# Side-chain replacements in a minibinder against a bacterial histidine triad nucleotide-binding protein

Target sequence: MKENIFEKIIKGELPCNKVYEDEHALAFHDLYPQAKVHVLIIPKIVLKTAKEVTEENKNLFGHLVLVAKKIAPELGLEDYKLMMNVGEASGQTVPHVHLHLLSPDYKSSL

Starting binder sequence: MDVDNLTAEEALELGRKVVADPSVRPSEVVEYFMDLIFKFHKTHPDVAREALALYRDWSKRFVAKHGPRYESDLRTVIYLAAQLAQ

The two are predicted to dock like this:
Amino acid sequence: MKENIFEKIIKGELPCNKVYEDEHALAFHDLYPQAKVHVLIIPKIVLKTAKEVTEENKNLFGHLVLVAKKIAPELGLEDYKLMMNVGEASGQTVPHVHLHLLSPDYKSSL
Amino acid sequence: MDVDNLTAEEALELGRKVVADPSVRPSEVVEYFMDLIFKFHKTHPDVAREALALYRDWSKRFVAKHGPRYESDLRTVIYLAAQLAQ
């Protein structure tokens, strides 16, 4: 299978405006923000959609939320929206799990 | 849909068919154009720029037809790809 665009970012083959990185996750500013603050938080392993959550990997999904909690105050956020599109019909067109961290001024169409 | 055995011009021509075919799923359009641009942006920058323009136009039409929930992912891909196709 060919690498998706987020895998290329993880490998450094595409640049990003990095916010946070650890062994399991990368967070970077969305280049087409839907709010004053719009960060994508992605696992470093490829999970195509959140439908791939299991008892064995659930902590990775929880880790994405912990990253959001950690970086939100550094981004000036007291309150924020966490959102994930699961599958194409919901608006997910990159087959790599990505959690959206959004400031409260996000577009209502999200 | 696969660019591996195509010339830059053949890949661009297939891209024109991809964006015109309503049966192609949006994730497949995204994957095709990213593969095209990534393969050819250094050797054929004019082809990569034209491919990005085709993708950008398709994405606008797709959002207009299918709803704004697709805009974020599809537009993020445009900006990421534009970093290559300058």

The site on this histidine triad nucleotide-binding protein includes a nonpolar patch (Ile5, Ile9, Leu14), a loop from Asp30 to Gln34, and a largely polar stretch from Glu88 to Val94, near His98. The 86-residue binder meets it mainly through helices 2 and 4. All structures and binding outcomes here come from computation, not measurement. Each design makes one replacement in the baseline, the best binder up to that point.

## Ser72Gly

Carrying Ser72Gly, the binder is predicted to bind worse than the baseline. Ser72, in helix 4, rests against target Gln34, whereas glycine only grazes target Tyr32 and Gln34. Binder Gln83 also loses contact with target Pro15. Reduced packing may contribute in this background, and serine stays.

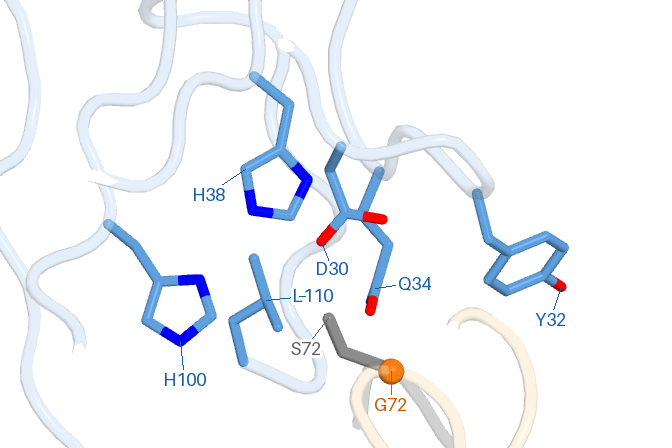
Ser72Gly near target Asp30, Tyr32 and Gln34, with the old side chain gray, the new residue orange and target residues blue. The close-ups each come from a single predicted structure, whose polar contacts are dashed; the description keeps to bonds found in a majority of the models.

## Met34Phe

When Met34Phe is modeled, the complex is stabilized. Met34, in helix 2, contacts target Ile5, while phenylalanine reaches Leu14 as well. The ring probably covers this nonpolar patch more fully, outweighing losses elsewhere, including the contact of binder Leu80 with target Ile5. This design becomes the baseline.

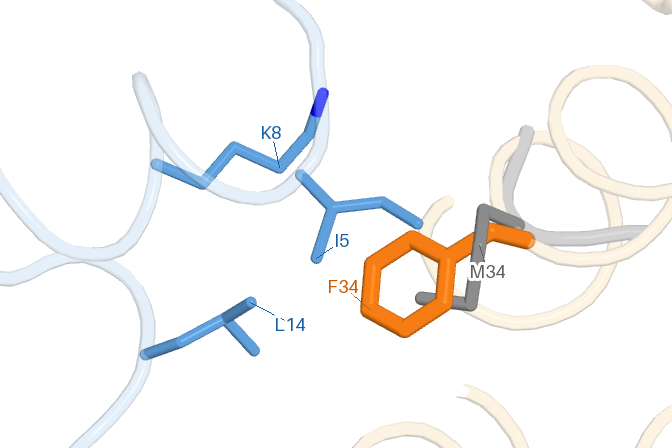
Met34Phe beside target Ile5, Lys8 and Leu14.

## Glu71Arg

The Glu71Arg variant is expected to bind less avidly than the baseline. Glu71, in helix 4, lies against target Tyr32 and hydrogen-bonds to it. Arginine merely brushes target Tyr32 and Ser109, suggesting that a hydrogen-bond acceptor suits this spot better. Glutamate is retained.

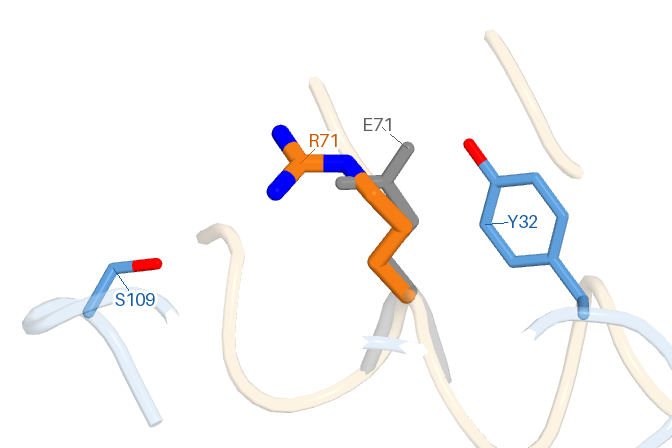
Glu71Arg with target Tyr32 and Ser109.

## Phe34Leu

In this model, Phe34Leu appears to leave the binder worse at binding the target. Leucine keeps the contact with target Ile5 but, like methionine, misses Leu14. Binder Ser27 and Tyr70 also lose packing against target Glu88. Hydrophobicity without the ring's breadth seems insufficient, and Phe34 stays.

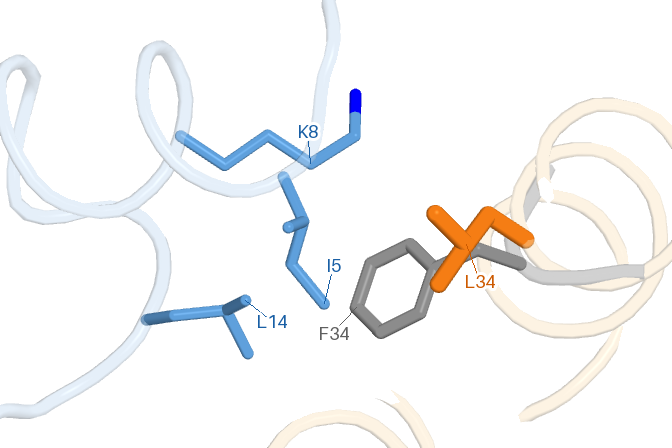
Phe34Leu beside target Ile5, Lys8 and Leu14.

## Glu28Asn

Carrying Glu28Asn, the binder is predicted to bind much like the baseline. Glu28, in helix 2, has only a glancing contact with target Glu88, and asparagine has no consistent partner. The position appears peripheral, and the replacement is not carried forward.

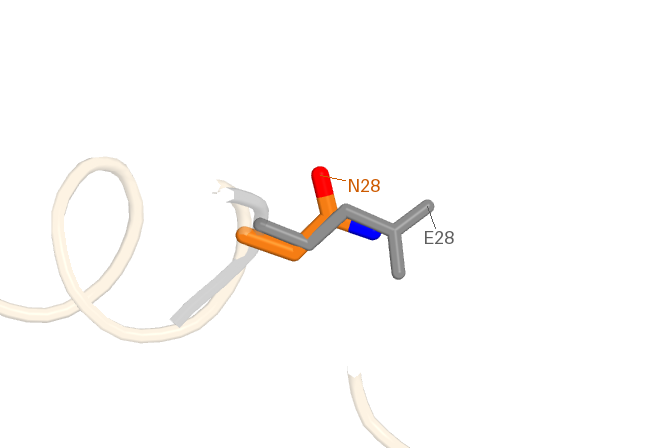
Glu28Asn, with no target residue near enough to be drawn.

## Asp35Tyr

When Asp35Tyr is modeled, the complex is destabilized. Asp35, in helix 2, can form a salt bridge with target Lys2. Tyrosine leans on that lysine but offers no opposite charge, which may explain the decline. Binder Phe38 also parts from target Leu14. Aspartate is kept.

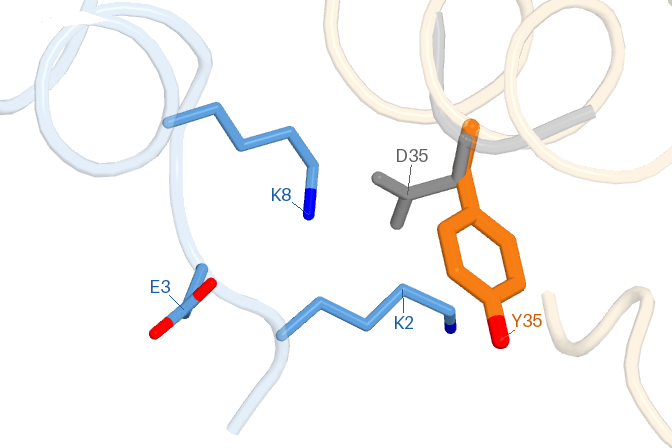
Asp35Tyr with target Lys2, Glu3 and Lys8.

## Asp73His

The Asp73His variant is expected to bind far less avidly than the baseline. Asp73, in helix 4, hydrogen-bonds to target His98 and to the backbone of target Thr93 and Val94. Histidine keeps the His98 bond but exchanges those backbone partners for target Gly91. A compact carboxylate probably suits the loop's backbone amides much better than an imidazole ring does. Asp73 stays.

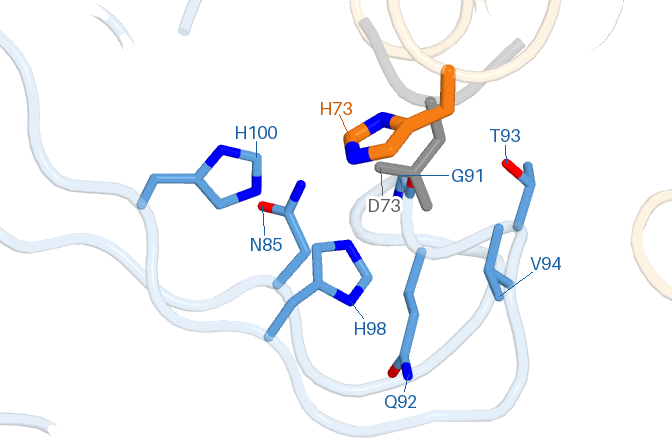
Asp73His among target Gly91, Thr93, Val94 and His98.

## Arg25Glu

In this model, Arg25Glu appears to weaken binding. Arg25, in the loop before helix 2, lies against target Glu88. Glutamate puts a negative charge beside that acid, presumably turning attraction into repulsion. The baseline is unchanged.

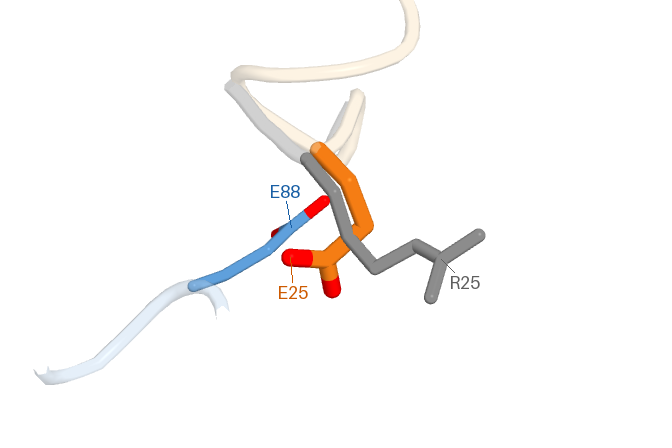
Arg25Glu beside target Glu88.

## Leu84Asp

Carrying Leu84Asp, the binder is predicted to bind far worse than the baseline. Leu84, in helix 4, sits against target Leu14, whereas aspartate makes no lasting target contact. A short, charged side chain probably both forfeits hydrophobic packing and is poorly accommodated beside this patch. Polar contacts gained elsewhere do not compensate, and leucine stays.

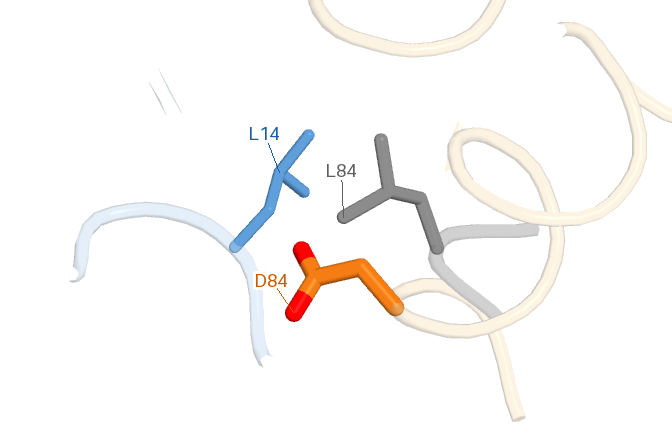
Leu84Asp with target Leu14.

## Glu71Asp

When Glu71Asp is modeled, the complex is destabilized. Aspartate preserves the charge but is one methylene shorter, and both the hydrogen bond and the packing with target Tyr32 disappear. Together with the arginine design, this suggests that reach matters alongside the acidic group. Glu71 is retained.

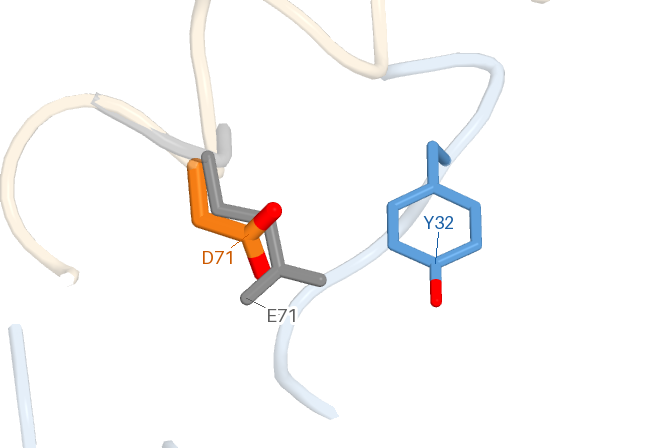
Glu71Asp beside target Tyr32.

## Tyr79Gln

The Tyr79Gln variant is expected to bind more avidly than the baseline. Tyr79, in helix 4, contacts target Leu31 and Tyr32, while glutamine contacts only Leu31. Elsewhere, binder Asp35 gains packing against target Lys2, and binder Tyr70 loses it against target Ala89. These contacts do not readily explain the improvement. The design becomes the baseline, with Phe34 and Gln79.

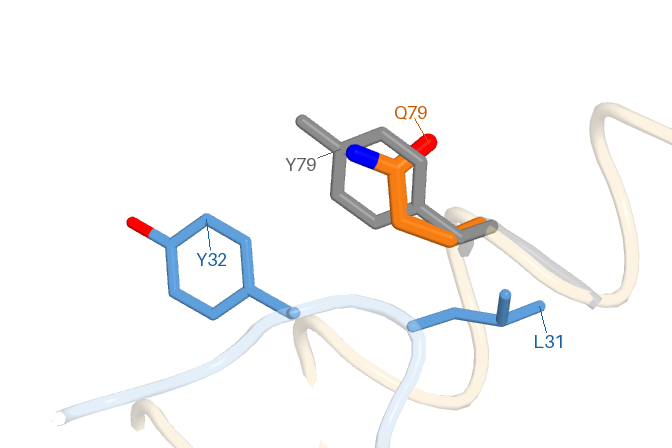
Tyr79Gln with target Leu31 and Tyr32.

## Leu74Phe

In this model, Leu74Phe appears to make the binder less effective. Either side chain meets target Thr93 from helix 4, but with phenylalanine, binder Glu71 and Ser72 lose their respective contacts with target Tyr32 and Gln34. The extra bulk may alter how the helix seats. Leucine is kept.

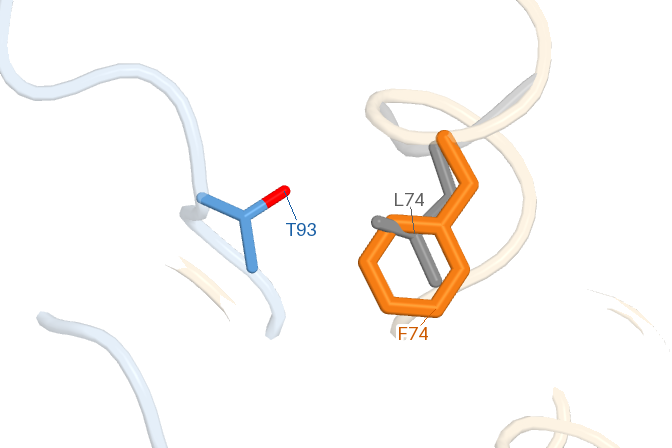
Leu74Phe beside target Thr93.

## Asp73Ser

Carrying Asp73Ser, the binder is predicted to bind worse than the baseline. Serine hydrogen-bonds to the target's Gly91 backbone and Thr93, giving up aspartate's bonds to His98 and the Thr93 and Val94 backbone. Binder Glu71 also disengages from target Tyr32. A small hydroxyl seems unable to reproduce the carboxylate's network, and the replacement is dropped.

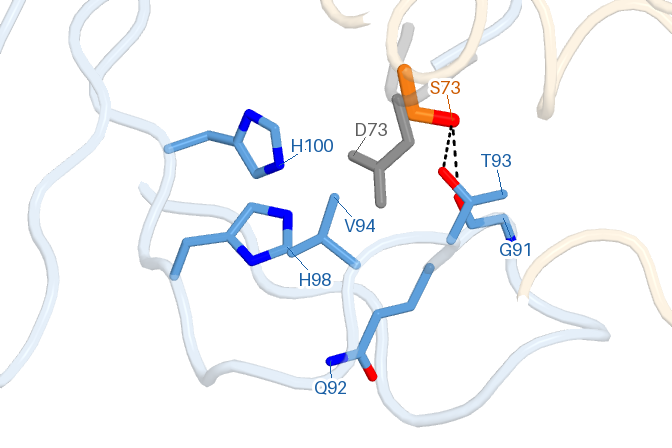
Asp73Ser among target Gly91, Thr93, Val94 and His98.

## Asp73Gln

When Asp73Gln is modeled, the complex is destabilized. Glutamine keeps aspartate's hydrogen-bond partners, adds a bond to target Thr93 and lies along target Gln92 to Val94. However, binder Pro26 and Pro68 lose contact with target Thr93 and Ser109, respectively, and binder Glu71 loses its bond to target Tyr32. Richer local contacts may not offset the missing charge or greater length. Asp73 stays.

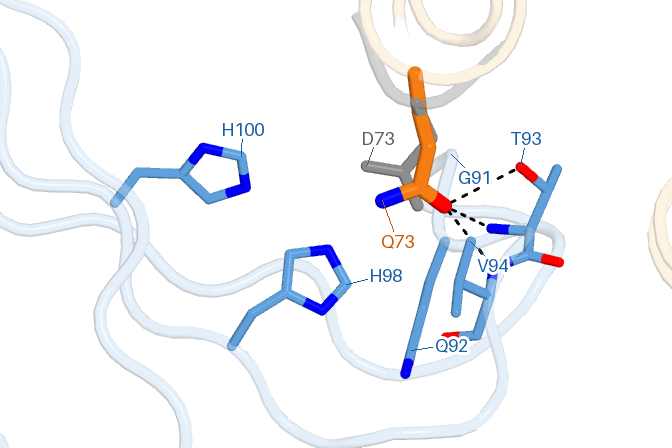
Asp73Gln with target Gln92, Thr93, Val94 and His98.

## Leu80His

The Leu80His variant is expected to bind more avidly than the baseline. Leu80, in helix 4, contacts target Ile9 and Leu31, whereas histidine contacts Ile5 and Leu31. Its flat ring may fit better between these side chains, although the exchange of partners does not establish the cause. His80 joins Phe34 and Gln79 in the baseline.

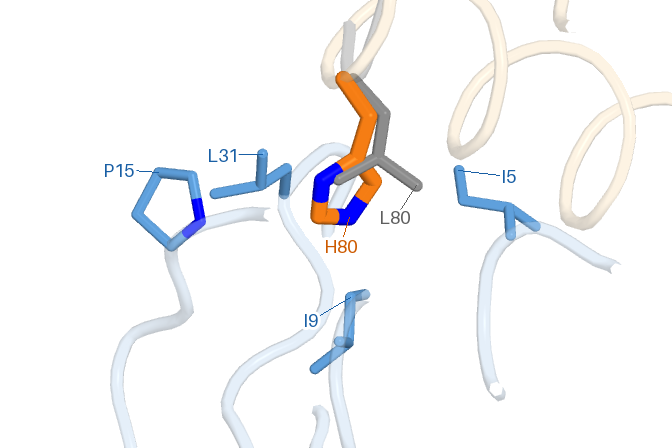
Leu80His among target Ile5, Ile9, Pro15 and Leu31.

## Ser72Gly in the His80 baseline

In this model, Ser72Gly appears to leave binding about the same. As before, serine's packing against target Gln34 gives way to faint contact with Tyr32 and Gln34, but now nothing is lost elsewhere. The cost of glycine seems to depend on the surrounding sequence. Serine is retained.

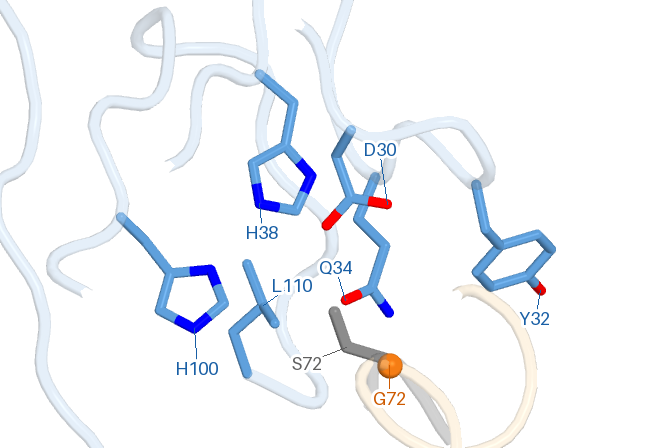
Ser72Gly near target Asp30, Tyr32 and Gln34.

## Met34Phe + Tyr79Gln + Leu80His

The best design overall combines these three replacements. It is predicted to bind far better than the starting binder, and its interface is modeled with confidence.

Final binder sequence: MDVDNLTAEEALELGRKVVADPSVRPSEVVEYFFDLIFKFHKTHPDVAREALALYRDWSKRFVAKHGPRYESDLRTVIQHAAQLAQ

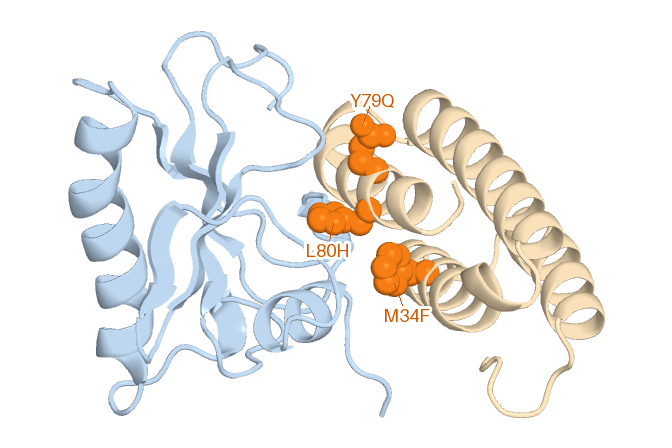
The whole final complex, with the target pale blue, the binder pale orange and side chains that differ from the start as orange spheres.

## What the predictions favor

The predictions favor a polar anchor combined with coverage of the nonpolar patch. Binder Asp73 engages target His98 and the Thr93 and Val94 backbone, and it outperforms serine, glutamine and especially histidine. Across target Ile5, Leu14 and Leu31, the preferred binder residues are phenylalanine at 34, histidine at 80 and leucine at 84, where aspartate is particularly costly. Glutamine is preferred to tyrosine at 79, for reasons the contacts leave open.

Around these positions, the models favor binder Glu71, long enough to reach target Tyr32, and complementary charges, with binder Arg25 facing target Glu88 and binder Asp35 near target Lys2. Binder position 28 tolerates asparagine, and glycine at 72 is at best neutral. The changes to avoid are removing the ring at 34, enlarging Leu74 to phenylalanine, shortening Glu71, reversing the charge at 25 or 71, and trading the acid at 35 for tyrosine.